# Nanobody replacements against a COX6B domain-containing protein

A phenylalanine at the end of a helix, with a leucine beside it, marks the site studied on this COX6B domain-containing protein from *Echinostoma caproni*. All structures and binding effects described here are computed, not measured.

Target: MTFVPNDPRFPNTNQASNCRQNFVDYFRCKKLFGDDYPPCNYFHRAYHLICPRFWVEDWEAQMEEGTYPYKF

Starting nanobody: QVQLVESGGGLVQAGGSLKVSCAASGRTSSIDRLAWFRQAPGKEREFVSGIRWSGKTLYADSVKGRFTISRDNTKNTVSLQMDSLKPEDTAVYYCAAAELQPLSGGYLRLIVYWGQGTQVTVSS

This is the structural model for those sequences.
């Protein structure tokens, strides 16, 4: 057997990174292209599909408050 | 890769005008938008103006009516004409380019390129 099962403490290697990248990219896209640029909506849809709902609620609240820790 | 080089910065008196330009080189065919940002001392970088591939423009409220963004379709160059300059316009002006890169599996990645900046100083 050339493959081992995934360790349950480490889920799919891209899931958390993929989620966060799409969340951050939505806001970066809007800052770069403006609020009225439809291709940015891809990132909004993606992070809503990929990310746990609790993370989205927390992170969106932090963005509204200006406390989410991301930079350009 | 894309490289951005700003030019045209300098010192100008309040009420005056200045034009800054940004030349994009490298793999520019996938660039979706060019934009200008600025950063004053002690402040965060802020959006100034952008132009979409369609030619649609966007301006921050603080510069509307005074700044005009334009693009030379033949040279991958974006320019920002700044009129009625005020001391509060003093900043380093940065050109930014962004592309939306498709990835396998139907995913999309945002890639952002920044220039080194050009100083604009408006004296009273």
């Amino acid at each position: 057997m050339t493959f081992v099962p995934n360790d349950p403490r480490f889920p799919n290697t891209n899931q958390a990174s993929n989620c966060r990248q799409n969340f951050v990219d939505y806001f970066r896209c809007k800052k770069l292209f403006g609020d009225d640029y439809p291709p940015c909506n891809y990132f909004h849809r993606a992070y809503h599909l990929i990310c746990p709902r609790f993370w989205v609620e927390d992170w969106e609240a932090q963005m509204e408050e200006g406390t989410y820790p991301y930079k350009f | 890769q894309v490289q951005l080089v700003e030019s045209g910065g300098g010192l100008v008196q309040a009420g005056g005008s200045l034009k800054v330009s940004c030349a994009a080189s490298g793999r520019t065919s996938s660039i979706d938008r060019l934009a200008w940002f600025r950063q004053a001392p002690g402040k965060e970088r802020e959006f100034v103006s952008g132009i979409r591939w369609s030619g649609k423009t966007l301006y921050a409220d603080s510069v509307k009516g005074r700044f005009t963004i334009s693009r030379d379709n033949t040279k991958n160059t974006v320019s920002l004409q700044m009129d009625s300059l005020k001391p509060e316009d003093t900043a380093v002006y940065y050109c930014a380019a962004a592309e939306l890169q498709p990835l396998s599996g139907g995913y999309l990645r945002l890639i952002v390129y920044w220039g080194q900046g050009t100083q604009v100083t408006v004296s009273s």

Numbering is sequential along each chain, not by an antibody scheme. Replaced residues always belong to the binder. Each mutant is compared with the parent sequence, the best design up to that point.

## Leucine in place of Ala98, valine in place of Leu108

What these CDR3 replacements do is sharply reduce predicted binding. In the parent sequence, Ala98 rests against target Phe33, while Leu108 contacts target Tyr42 and Phe43 and hydrogen-bonds to Tyr42 through its backbone. The mutant has no reliable placement. Crowding at 98 or shorter reach at 108 could be responsible.

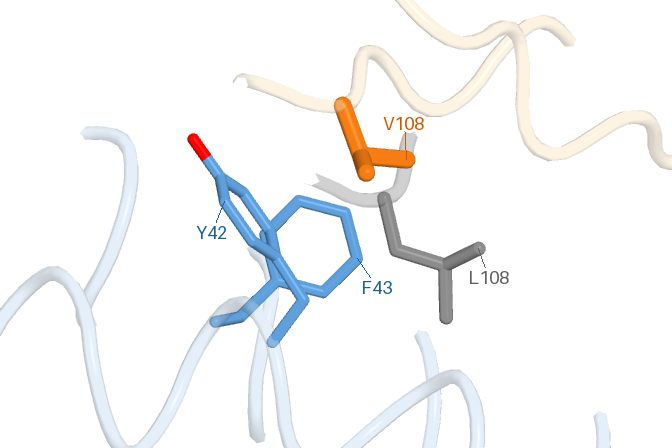
Valine in place of Leu108 near target Tyr42 and Phe43, with the old side chain gray, the new one orange and the target blue. These views use one predicted model apiece and draw its polar contacts as dashes; some don't hold up in repeat predictions, and the text doesn't count them.

## Lysine in place of Leu110

With lysine at CDR3 position 110, predicted affinity falls far below that of the parent sequence. Leucine nestles among target Asp25, Arg28, Cys29 and Phe43, and the mutant cannot be placed with confidence. Despite the nearby aspartate, burying a charge here is probably costly.

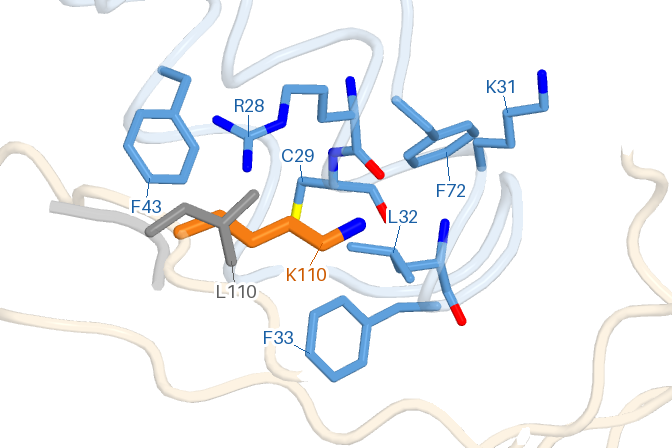
Lysine in place of Leu110, overlaid on the parent pose near target Arg28, Cys29 and Phe43.

## Tryptophan in place of Arg33, valine in place of Gly106

In the model, this pair appears to compromise binding severely. Arg33 in CDR1 lies against target Phe33 and hydrogen-bonds to its backbone, whereas Gly106 in CDR3 only grazes target Tyr42. No dependable pose remains. The bulky indole may not fit, or valine may restrict the loop.

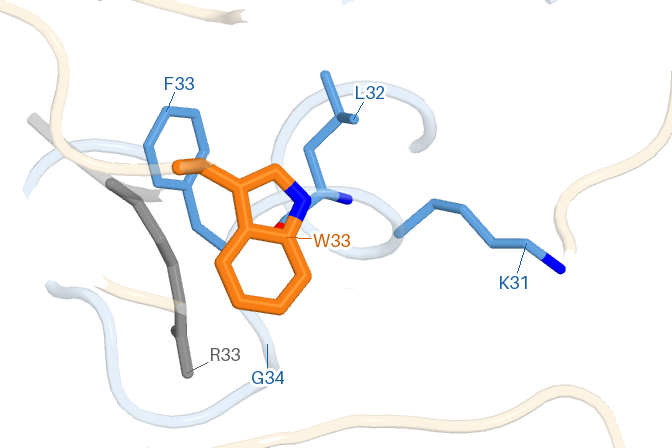
Tryptophan in place of Arg33 near target Leu32 and Phe33.

## Asparagine in place of Leu110

Asparagine at 110 greatly weakens predicted binding. The arrangement with leucine against target Cys29 and Phe43 gives way to an uncertain pose. Asparagine is neutral and close to leucine in size, which suggests that polarity alone is unwelcome here.

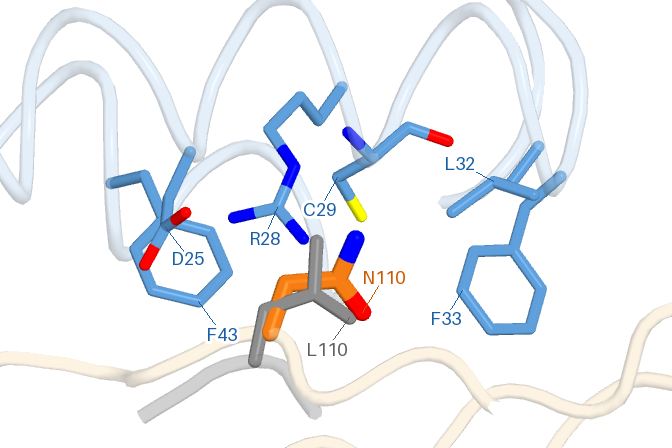
Asparagine in place of Leu110, overlaid on the parent pose near target Asp25, Arg28, Cys29 and Phe43.

## Asparagine in place of Asp32, glycine in place of Ala96, serine in place of Leu100

Computed affinity is much lower for this mutant. Originally, Asp32 contacts target Phe33, Ala96 brushes target Leu32, and Leu100 meets target Phe43. The mutant's position is unresolved. Losing leucine's nonpolar surface is a plausible cause, although no replacement is isolated.

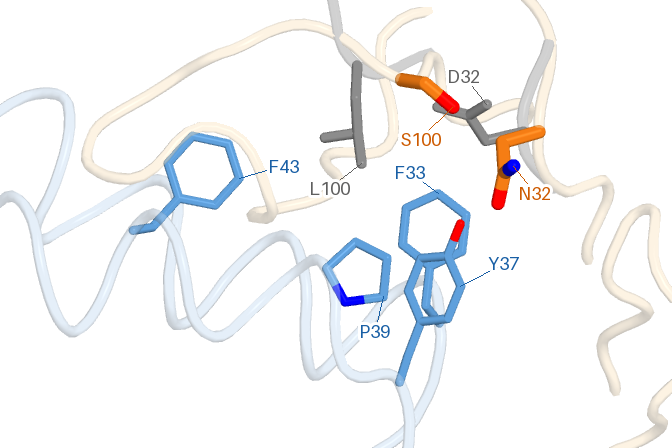
Serine in place of Leu100 and asparagine in place of Asp32, overlaid on the parent pose near target Phe33, Tyr37 and Phe43.

## Proline in place of Ser104, histidine in place of Tyr107, isoleucine in place of Val112

These CDR3 replacements appear to boost binding in the model. Tyr107 only skims target Asn18 and Tyr42, but histidine hydrogen-bonds to Tyr42 and to the target backbone from Pro5 to Asp7. Pro104 lightly touches target Pro8, where serine had no steady partner. Ile112 keeps valine's contact with target Leu32, and binder Leu100 gains target Cys29.

Histidine, a compact ring able to donate and accept hydrogen bonds, offers a likely explanation, but the credit cannot be divided. This mutant becomes the parent sequence.

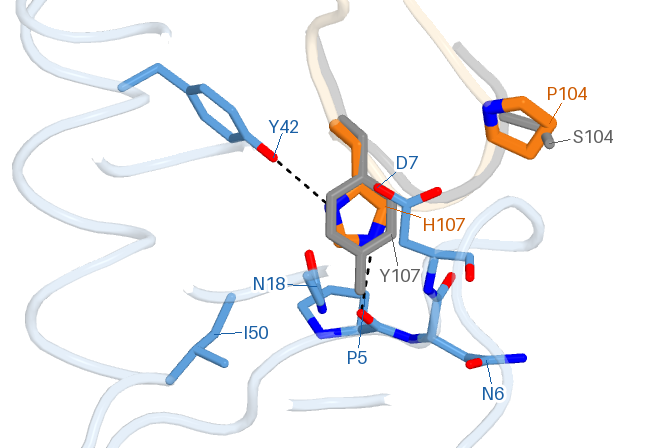
Histidine in place of Tyr107 and proline in place of Ser104 near target Pro5, Asn6, Asp7 and Tyr42.

## Lysine in place of Arg52, aspartate in place of Leu103

The effect of this pair is to reduce predicted binding. Both side chains at CDR2 position 52 make only glancing contacts around target Phe33 and Asp36. At 103, leucine's contact with target Arg9 is exchanged for a negative charge near target Asp7. Repulsion may outweigh the new contacts of binder Leu100 and Leu110 with target Tyr37 and Phe33, respectively.

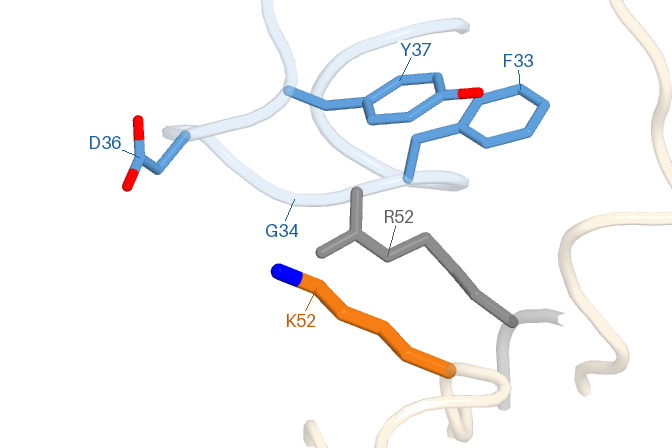
Lysine in place of Arg52 near target Phe33, Gly34, Asp36 and Tyr37.

## Aspartate in place of Lys56, leucine in place of Gly106, phenylalanine in place of Leu108

Predicted affinity decreases relative to the parent sequence. The charge reversal at 56 removes a salt bridge with target Asp36, and position 106 still only grazes target Tyr42. Phe108 contacts Tyr42 and adds a backbone hydrogen bond to it, but loses target Phe43. Either loss could contribute.

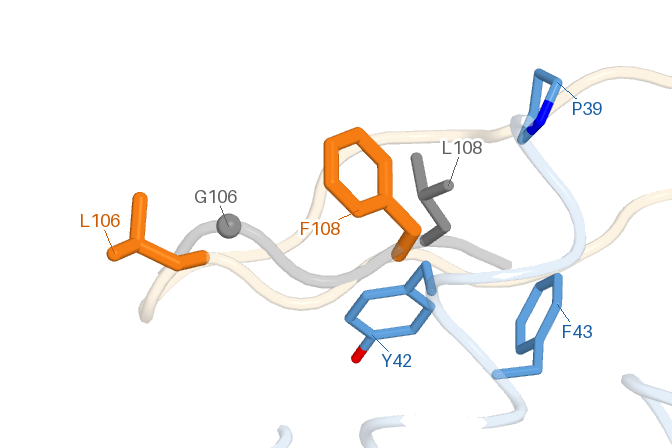
Phenylalanine in place of Leu108 and leucine in place of Gly106 near target Tyr42 and Phe43.

## Phenylalanine in place of Leu103, glutamate in place of Leu108

According to the calculation, this pair appears to weaken binding. Phe103 keeps target Arg9 and adds Pro8, while Glu108 keeps target Tyr42 but loses Phe43. A carboxylate is probably a poor match for this aromatic surface.

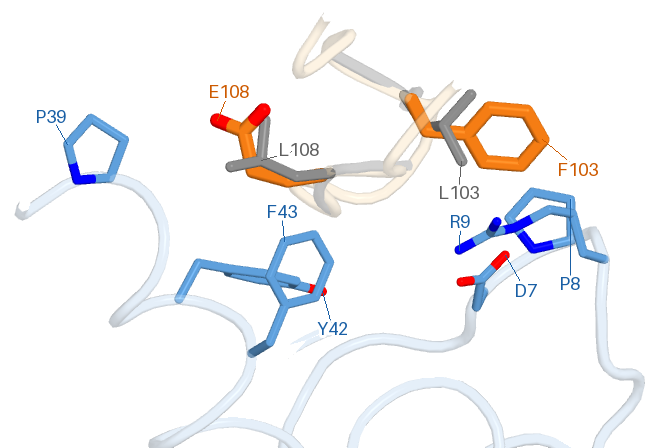
Glutamate in place of Leu108 and phenylalanine in place of Leu103 near target Pro8, Arg9, Tyr42 and Phe43.

## Methionine in place of Asp32, aspartate in place of Arg109, tryptophan in place of Ile112

Together, these replacements cut predicted binding steeply. In the parent sequence, Asp32 hydrogen-bonds to target Tyr37, Arg109 sits near the like-charged target Arg9, and Ile112 contacts target Leu32. The mutant has no trustworthy pose. Any relief of repulsion at 109 may be outweighed by tryptophan's bulk or the lost hydrogen bond.

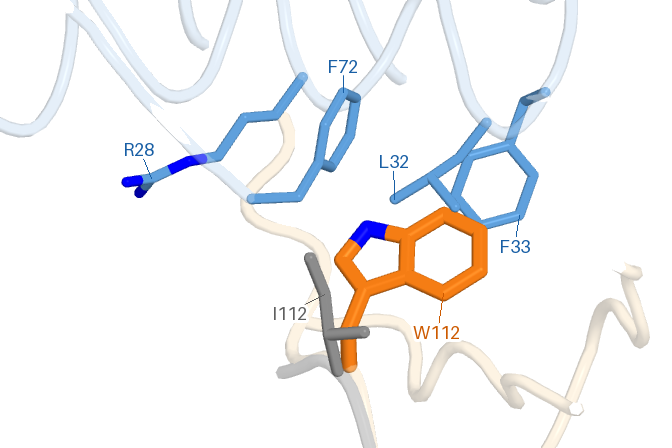
Tryptophan in place of Ile112, overlaid on the parent pose near target Arg28, Leu32 and Phe72.

## Isoleucine in place of Leu108, methionine in place of Leu110

This mutant has lower computed affinity than the parent sequence. Ile108 retains target Tyr42 and Phe43 and adds a backbone hydrogen bond to Tyr42. Met110 retains target Asp25 and Arg28 but trades Leu32 for Cys29. The contacts do not readily explain the decline, so side-chain shape may matter.

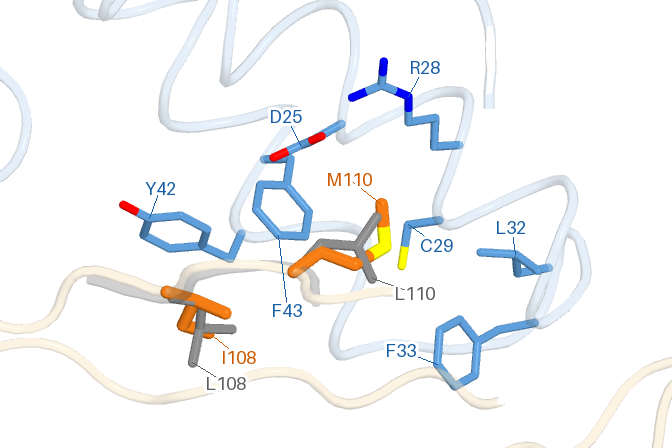
Methionine in place of Leu110 and isoleucine in place of Leu108 near target Arg28, Cys29, Tyr42 and Phe43.

## Leucine in place of Ala98, lysine in place of Leu110

The model indicates that this combination badly compromises binding. Ala98 normally contacts target Phe33, and Leu110 meets target Asp25, Arg28 and Leu32, but the mutant's placement is uncertain. Lysine alone had a similar effect earlier, so little is learned about position 98.

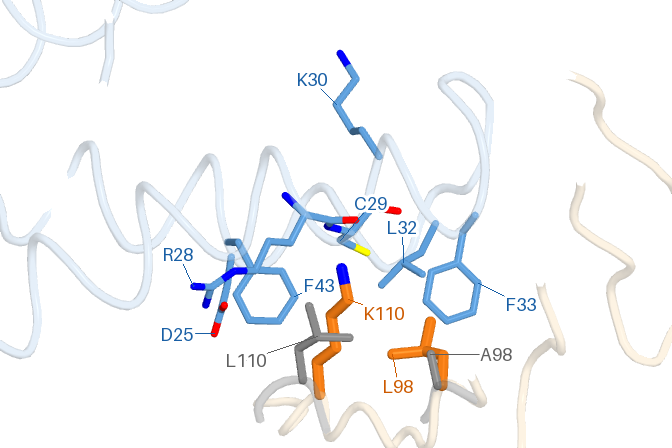
Lysine in place of Leu110 and leucine in place of Ala98, overlaid on the parent pose near target Arg28, Leu32 and Phe33.

## Arginine in place of Thr57

What this CDR2 replacement does is leave predicted binding about as it was. Neither side chain has a steady target partner, which probably explains the tolerance. The parent sequence keeps threonine.

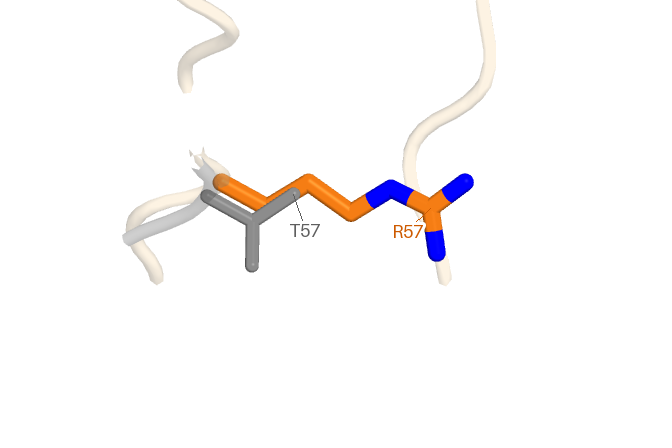
Arginine in place of Thr57, with no target residue close enough to be drawn.

## Leucine in place of Arg33, phenylalanine in place of Gly105

Predicted affinity increases relative to the parent sequence. Leu33 keeps arginine's contacts with target Leu32 and Phe33, without the hydrogen bonds to their backbone. Phe105 has no steady partner, whereas glycine brushed target Pro5. Binder Leu58 gains target Phe33, and binder Lys56 loses its salt bridge with target Asp36, so that bridge seems dispensable.

A smaller, uncharged residue at 33 may suit this nonpolar patch, though an indirect effect of Phe105 is possible. Both replacements are carried forward.

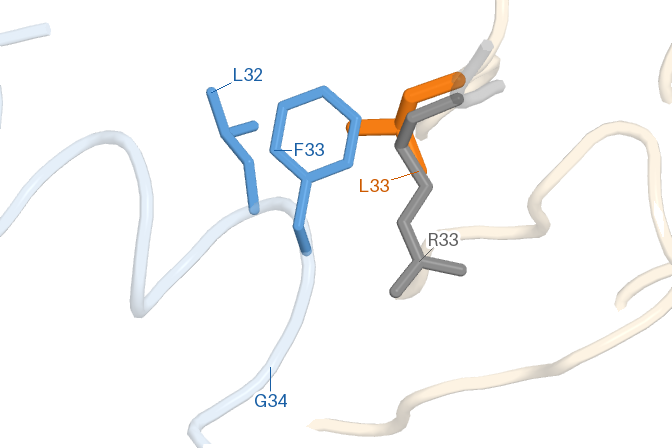
Leucine in place of Arg33 near target Leu32, Phe33 and Gly34.

## Threonine in place of Leu33

In the model, threonine appears to strengthen binding. It gives up leucine's contact with target Phe33, keeps target Leu32 and hydrogen-bonds to the Leu32 backbone. Binder Arg52 and Leu100 now contact Phe33. Threonine probably satisfies the backbone at the helix end while leaving its neighbors room. It enters the parent sequence.

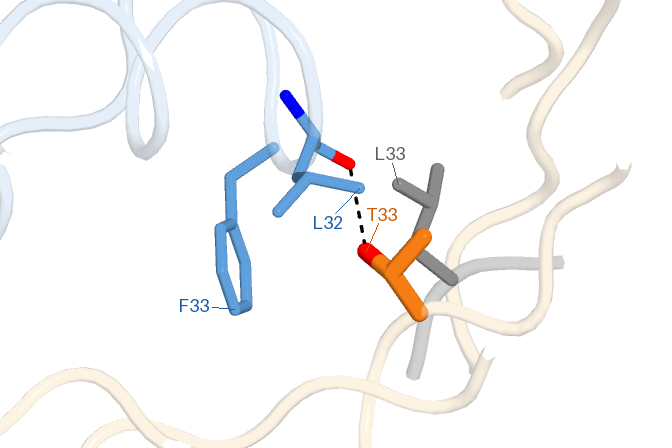
Threonine in place of Leu33 near target Leu32 and Phe33.

## Serine in place of Asp32, proline in place of Gly106

These replacements lower predicted binding. Ser32 keeps aspartate's contact with target Phe33, and Pro106 reaches target Met1 and Pro5, where glycine only brushed Tyr42. Binder Thr33 gains target Phe33, and binder His107 hydrogen-bonds to the backbone of target Asn6. These gains leave the decline unexplained, although proline may strain the loop.

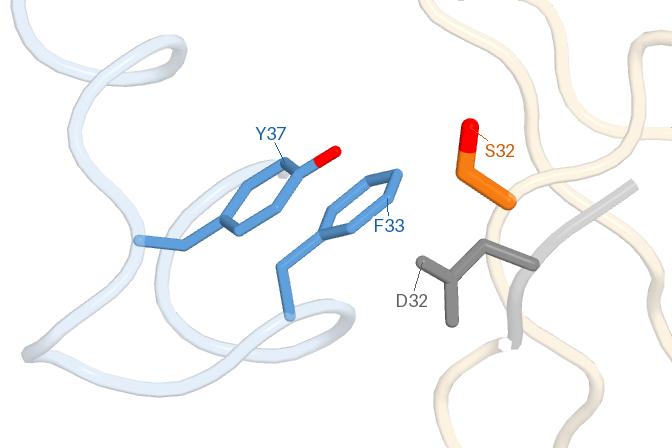
Serine in place of Asp32 near target Phe33 and Tyr37.

## The resulting design

The best design overall carries Thr33, Pro104, Phe105, His107 and Ile112. Its predicted binding is far better than that of the starting nanobody, and its interface is modelled with confidence.

Final nanobody: QVQLVESGGGLVQAGGSLKVSCAASGRTSSIDTLAWFRQAPGKEREFVSGIRWSGKTLYADSVKGRFTISRDNTKNTVSLQMDSLKPEDTAVYYCAAAELQPLPFGHLRLIIYWGQGTQVTVSS

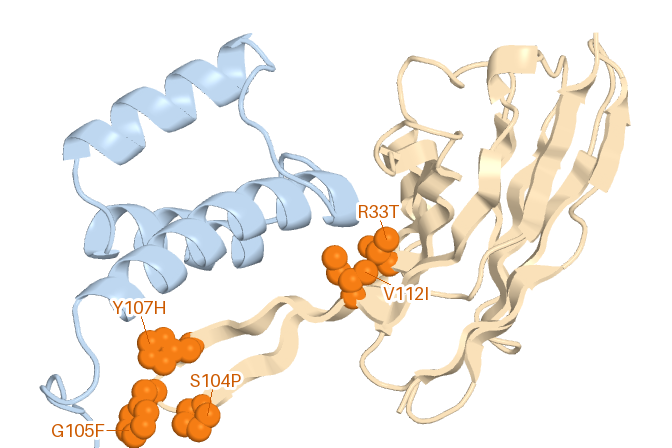
The final complex, with the target pale blue, the binder pale orange and the side chains that differ from the start as orange spheres.

## What the predictions favor

The predictions favor compact, largely nonpolar side chains around target Leu32, Phe33 and Phe43. Binder Leu110 sits against target Asp25, Arg28 and Phe43, and polar residues there fare very poorly. Binder Leu100 spans target Cys29, Phe33, Tyr37 and Phe43. Binder Asp32, Arg52, Leu58 and Ala98 also surround Phe33, while Ile112 covers Leu32.

Hydrogen bonds are favored at the edges, from a small threonine at binder position 33 to the target Leu32 backbone, and from binder His107 to target Tyr42, which binder Leu108 also contacts. The framework contributes Phe37 and Trp114 against target Phe72, Phe47 against target Lys31, and a salt bridge from Glu44 to target Lys71.

On evidence from combined replacements only, the predictions discourage larger residues at binder positions 33, 98 and 112, a negative charge at 103, and replacing Asp32, Gly106 or Leu108. Additional contacts alone do not ensure better predicted binding.